Shaping a minibinder against a UPF0311 protein

Our target is the UPF0311 protein CAK95_06165 from Pseudorhodoplanes sinuspersici. The site pairs a short helix with neighboring strands and loops that carry several charged side chains.

Here is the target sequence: MTLISSEPILRITAELADILHFGKTPIGERRVINILGGTVEGPKLTGKILPGGADWQFIRADGAAHVEARYTIESDTGAYILVSSEGVRHGPPDVLARLLTGETVDPSLYYFRTAMRFETGDQTLDWMNRVIAIARGQRERNAVKLDVYEVL

And here is our starting binder, 68 residues with three helices: SDGLTDEEKRERIRRILMDPVKRSKPDIDEEDFDDEQRERLEEYIDILMNLGYDSEEDIERFLRAGGP

The target's helix runs from P93 to T101, its strands present H21, K24, E29, R31, R89 and R139, and its loops add E103 and R141. All the structures and effects I describe come from computation, with no experiment behind them. Each candidate carries a mutation in the binder and is compared with the template, meaning the best design so far.

We begin with I28H, in a binder loop where isoleucine rests against the target's T101. If I had to sum up the prediction for I28H in a word, it'd be worse. No reliable bound arrangement emerges, so I can only guess that the more polar histidine is a poor substitute for a greasy contact.

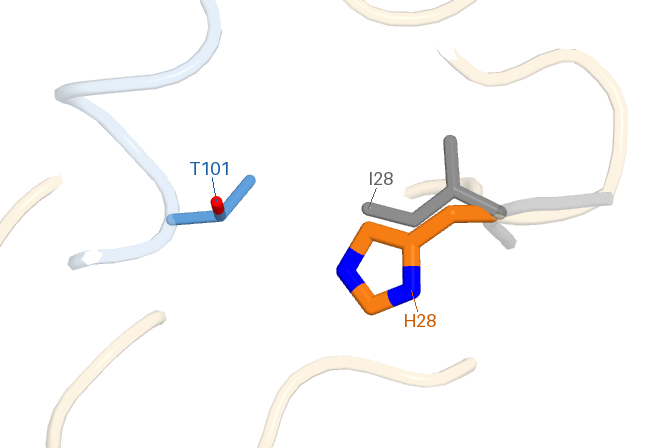
I28H is shown near the target's T101, with the old side chain gray, the new one orange and target residues blue. Throughout, dashed lines are the polar contacts of just the one model drawn; some don't hold up in repeat predictions, and the text doesn't count them.

Next is R61K, in the third helix. The arginine touches the target's A61 and G63 and sits near its positively charged K24. So here's the deal with the R61K variant: it's predicted to bind about the same. Lysine keeps the packing and hydrogen bonds to the backbone of the target's A61, so either long, positive side chain seems to serve. The template stays.

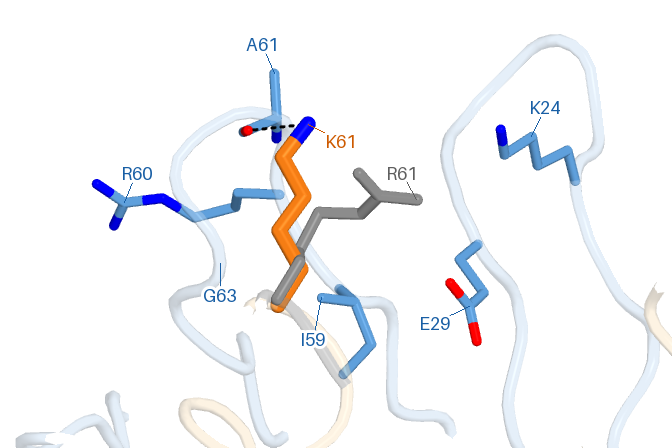
R61K is shown with the target's K24, E29, A61 and G63.

V21Q changes a valine in the first helix that lies against the target's A97. The predicted outcome of V21Q for engagement of the target is a large loss. The model cannot place this candidate with confidence. Plausibly, a long polar side chain is ill suited to covering alanine's methyl group.

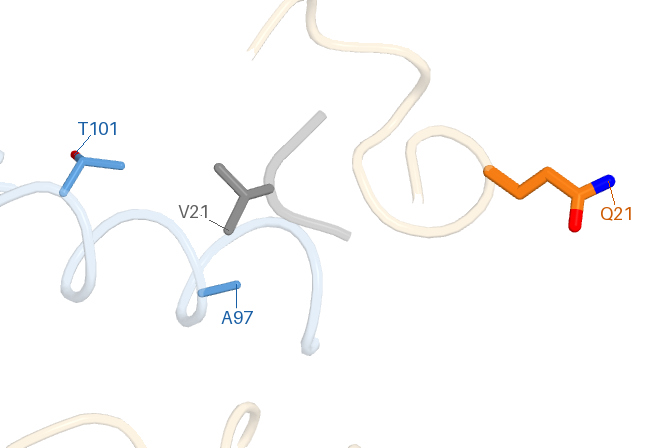
V21Q, laid onto the template's pose, is shown with the target's A97 and T101.

V21W puts tryptophan at that same contact with the target's A97. Our model suggests that V21W hinders recognition of the target. The ring reaches both A97 and R98, but the binder's R23 and S24 lose their salt bridge and hydrogen bond to the target's D94. The extra bulk probably displaces these neighbors.

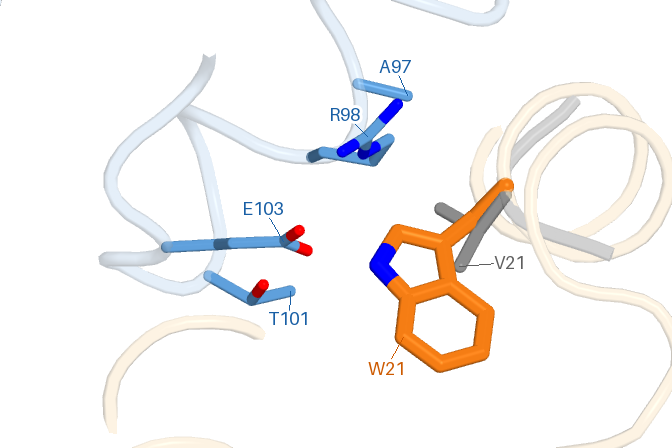
V21W is shown with the target's A97, R98, T101 and E103.

L63D replaces a third-helix leucine that packs against the target's P93 and A97. In a word, the prediction for L63D is worse. Aspartate hydrogen bonds to the target's backbone from D94 to L96, but brings its negative charge close to D94, and the binder's L17 and P20 lose their packing. The new bonds apparently cannot repay those costs.

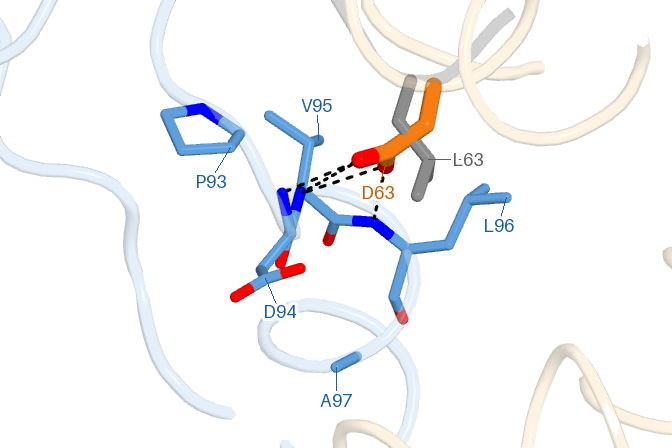
L63D is shown with the target's P93 through A97.

L51E sits in the second helix, where leucine only grazes the target's H21, G23 and E29. Here's the deal with this variant: we expect it to bind about the same. Glutamate settles against H21. With leucine contributing so little in this template, there is probably little to lose, and we keep it.

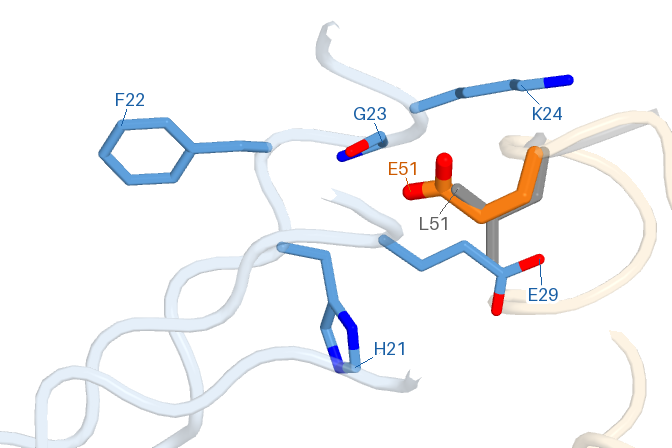
L51E is shown with the target's H21 through K24 and E29.

Now R40K, also in the second helix. Arginine packs against the target's L100 and R141, despite sharing R141's charge, and hydrogen bonds to L100's backbone. The computed outcome for engagement of the target is a loss. Lysine keeps the repulsion but gives up the packing and the bond, while the binder's L17 and L41 also slip off L100. Positive charge alone evidently isn't what this position supplies.

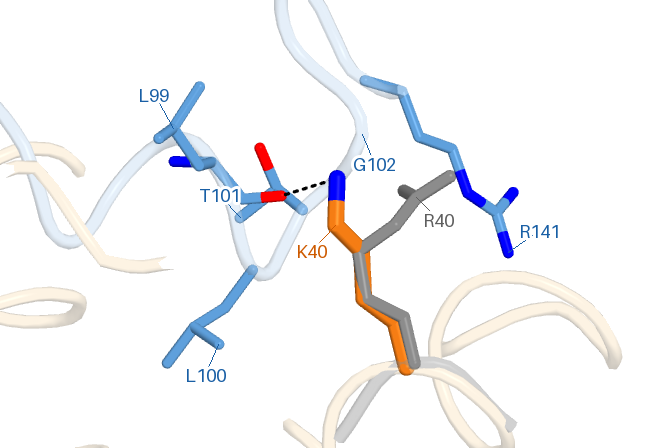
R40K is shown with the target's L99 through G102 and R141.

G67S is in the binder's tail, where the glycine backbone hydrogen bonds to the target's R31. Our model suggests that G67S hinders recognition. Serine still bonds to R31, but the binder's L41 loses its packing and Y44 its hydrogen bond at the target's L100. Perhaps the tail needs glycine's flexibility, though the local contacts don't settle it.

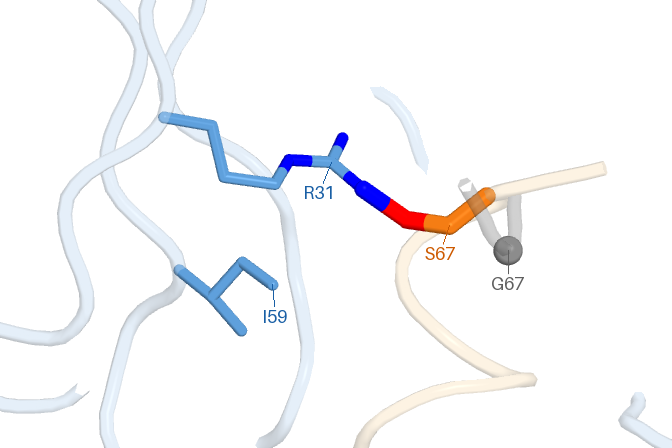
G67S is shown with the target's R31 and I59.

R40Y returns to the arginine lying against the target's L100 and R141. If I had to sum up its predicted effect, I'd say neutral. Tyrosine packs on L100, G102 and R141 and removes the charge repulsion, though the binder's L41 packing and Y44 hydrogen bond at L100 go. Taken with lysine, this suggests that a broad, flat group covering the surface matters here. The template keeps arginine.

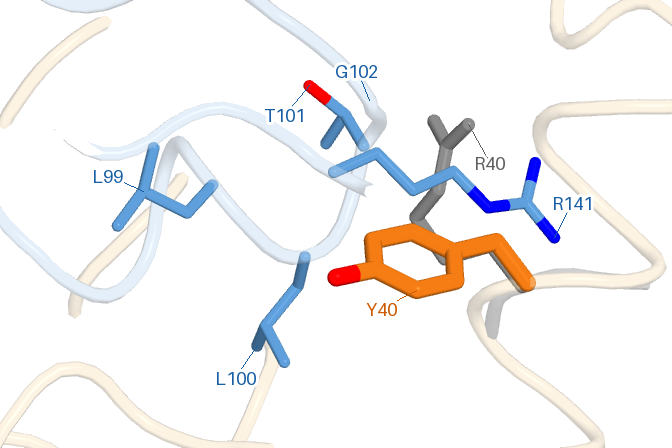
R40Y is shown with the target's L99 through G102 and R141.

L41A shortens the neighboring leucine, which also touches the target's L100. So here's the deal with L41A: it's predicted to bind far worse. There is no trustworthy pose to inspect. My inference is that alanine leaves a hole in the nonpolar cluster around L100, and may loosen the binder's own core.

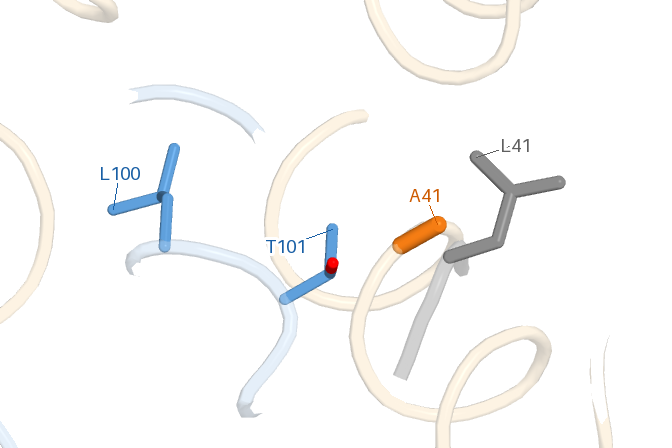
L41A is shown with the target's L100 and T101.

Y53D changes a loop tyrosine that lies against the target's K24 and E29 and hydrogen bonds to E29. The predicted outcome for engagement is an improvement. Aspartate sits near E29's like charge, which hardly explains a gain. But the binder's L51 now packs on E29, and its G66 backbone bonds to the target's R139, so removing the ring may let the binder settle more closely. This becomes the template.

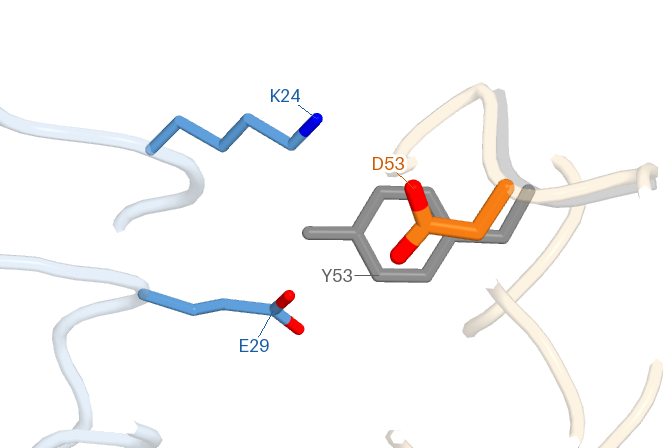
Y53D is shown with the target's K24 and E29.

On that background comes P20A, in the first helix, where proline presses on the target's D94 and A97. Our model suggests that P20A greatly enhances recognition of the target. Alanine scarcely reaches either residue, while farther away the binder's L51 gains packing and a backbone hydrogen bond with the target's K24. Removing the rigid ring may relax the helix and let the binder reseat, though that is an inference. We carry P20A forward alongside Y53D.

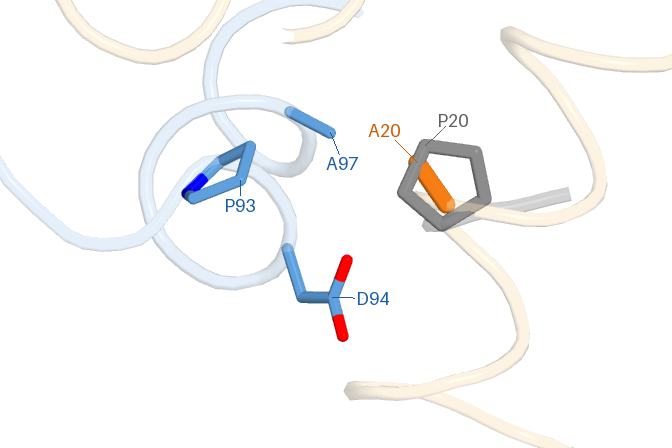
P20A is shown with the target's P93, D94 and A97.

Y44D replaces a second-helix tyrosine that packs on the target's L100 and hydrogen bonds to its backbone. Summed up briefly, the prediction is much worse. Aspartate forms a salt bridge with the target's R141, but the binder's E36 loses its own bridge there, and F33 and L41 come off L100. It looks as though we have swapped salt bridge partners and dismantled a hydrophobic cluster.

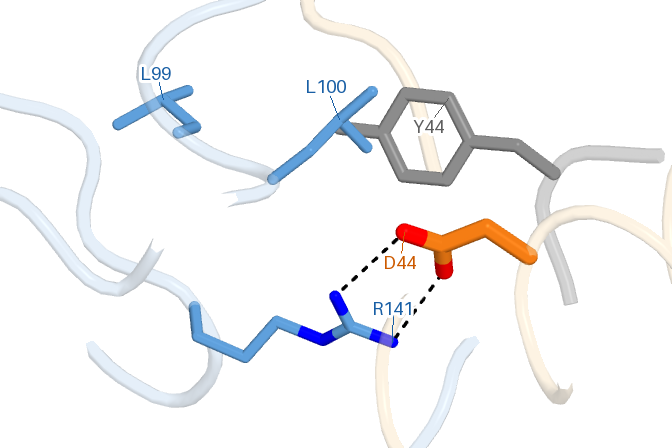
Y44D is shown with the target's L99, L100 and R141.

V21A trims the valine that rests on the target's A97. Here's the deal with this variant: its computed binding is worse. Alanine still touches A97, but the binder's L17 and L41 lose the target's L100. Considering glutamine and tryptophan too, this spot seems to need a nonpolar side chain of just about valine's size.

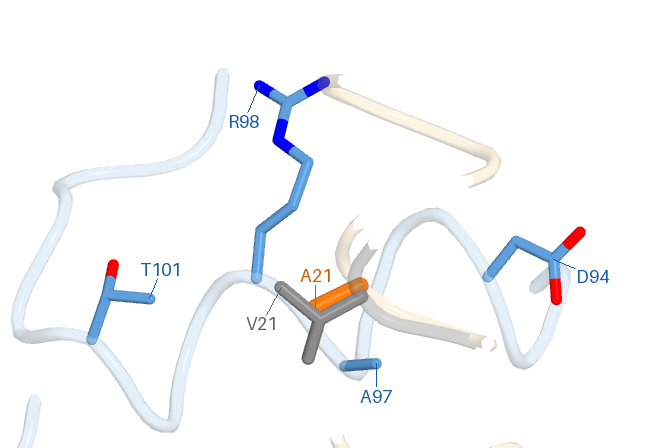
V21A is shown with the target's D94, A97, R98 and T101.

P68Q alters the binder's terminal proline, whose backbone hydrogen bonds to the target's R31 and R139. The modelled outcome for engagement is a large loss. Glutamine touches the target's I19 and bonds to R139, but the R31 bond goes, and the binder's L51 loses its packing on the target's G23 and K24. Proline's rigidity probably helps hold the chain end between the arginines.

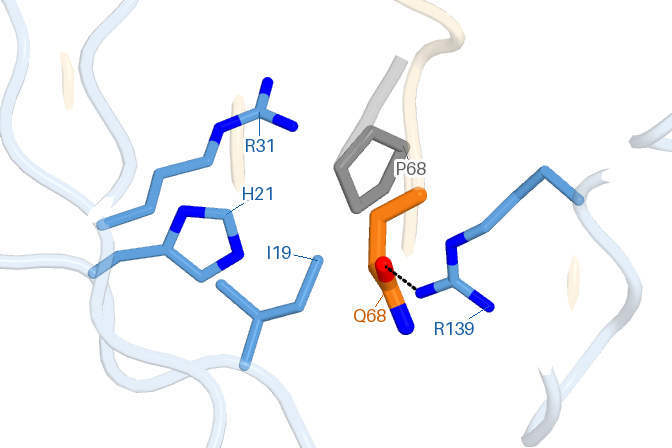
P68Q is shown with the target's I19, H21, R31 and R139.

G66N changes a tail glycine whose backbone bonds to the target's R139. Our model suggests that G66N hinders recognition. Asparagine bonds to the backbone of the target's L96 instead, and the binder's G67 and P68 turn toward the target's R89, with P68 letting go of R139. Adding a side chain seems to reroute the tail into a less favorable path.

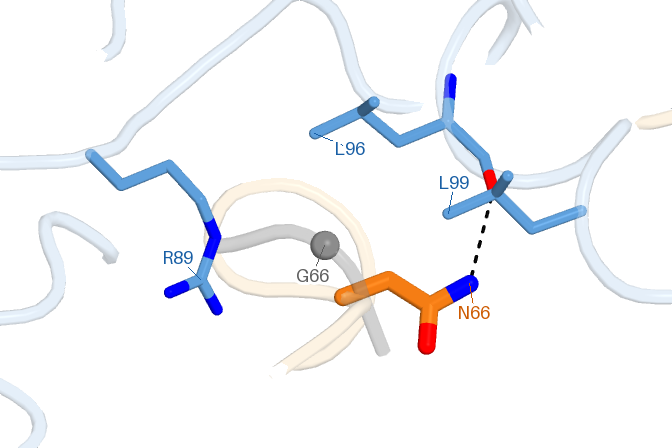
G66N is shown with the target's R89, L96 and L99.

D53Y restores the original tyrosine in place of an aspartate that, in the current template, forms a salt bridge with the target's K24. In a word, the prediction is worse. Tyrosine regains its contacts with K24 and E29, but the bridge disappears, as do the binder's L51 contacts with the target's G23 and K24. That supports the idea that the ring keeps L51 from seating.

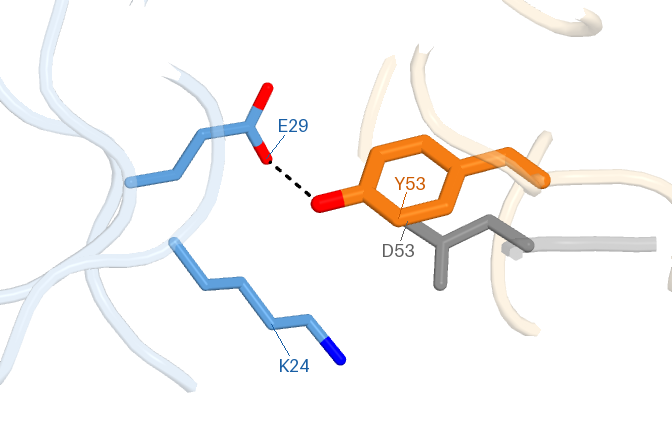
D53Y is shown with the target's K24 and E29.

E36D shortens a second-helix glutamate that packs against the target's R141 and forms a salt bridge with it. So here's the deal with E36D: we expect it to bind about the same. Aspartate gives up the packing but keeps the bridge, suggesting that charge matters more than length here. The template is unchanged.

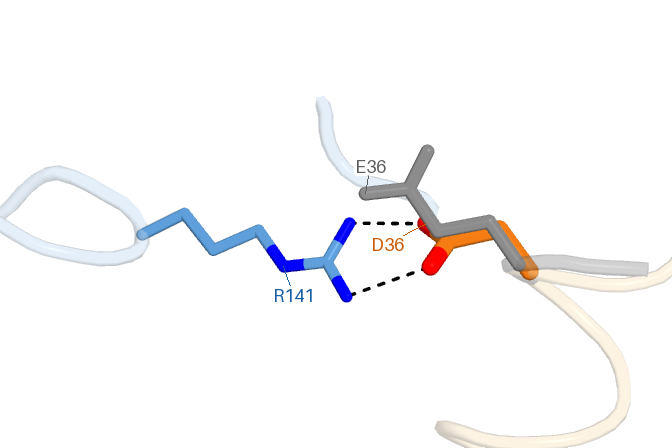
E36D is shown with the target's R141.

The best design overall therefore carries P20A and Y53D. It is predicted to bind far better than the starting design, and its interface is modelled with confidence.

Here is its sequence: SDGLTDEEKRERIRRILMDAVKRSKPDIDEEDFDDEQRERLEEYIDILMNLGDDSEEDIERFLRAGGP

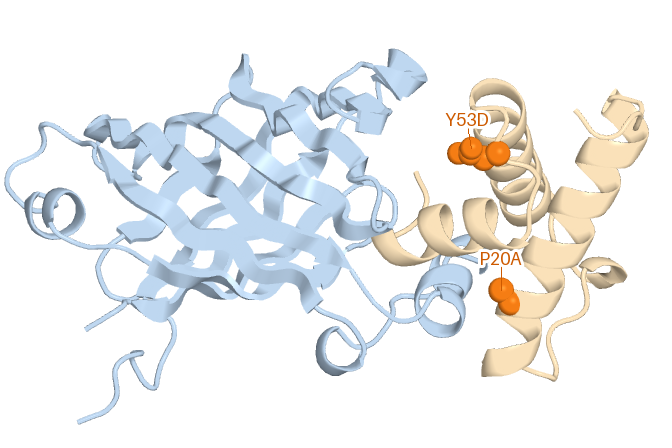
The whole final complex is shown with the target pale blue, the binder pale orange and the side chains that differ from the start as orange spheres.

So what does this target want? The predictions favor a hydrophobic cradle for its L100, built from the binder's L17, F33, L41 and Y44, with a broad side chain such as arginine or tyrosine at position 40. Against the target's A97, they favor valine at binder position 21 and leucine at 63, with small alanine replacing proline at 20.

Around that center, the favored design pairs charges: the binder's R23 with the target's D94, its K25 with the target's E103, and either acidic residue at 36 with the target's R141. Aspartate at 53 pairs with the target's K24 and appears to leave room for the binder's L51. Position 61 accepts arginine or lysine. The tail does best with G66, G67 and P68 intact, offering backbone hydrogen bonds to the target's R31 and R139.

The predictions argue against shrinking or charging the nonpolar cradle, putting histidine at 28 or lysine at 40, resizing valine 21, placing a bulky ring at 53, or adding side chains to the tail's glycines. In these models, a new hydrogen bond or salt bridge seldom makes up for disturbing the packing around the target's helix.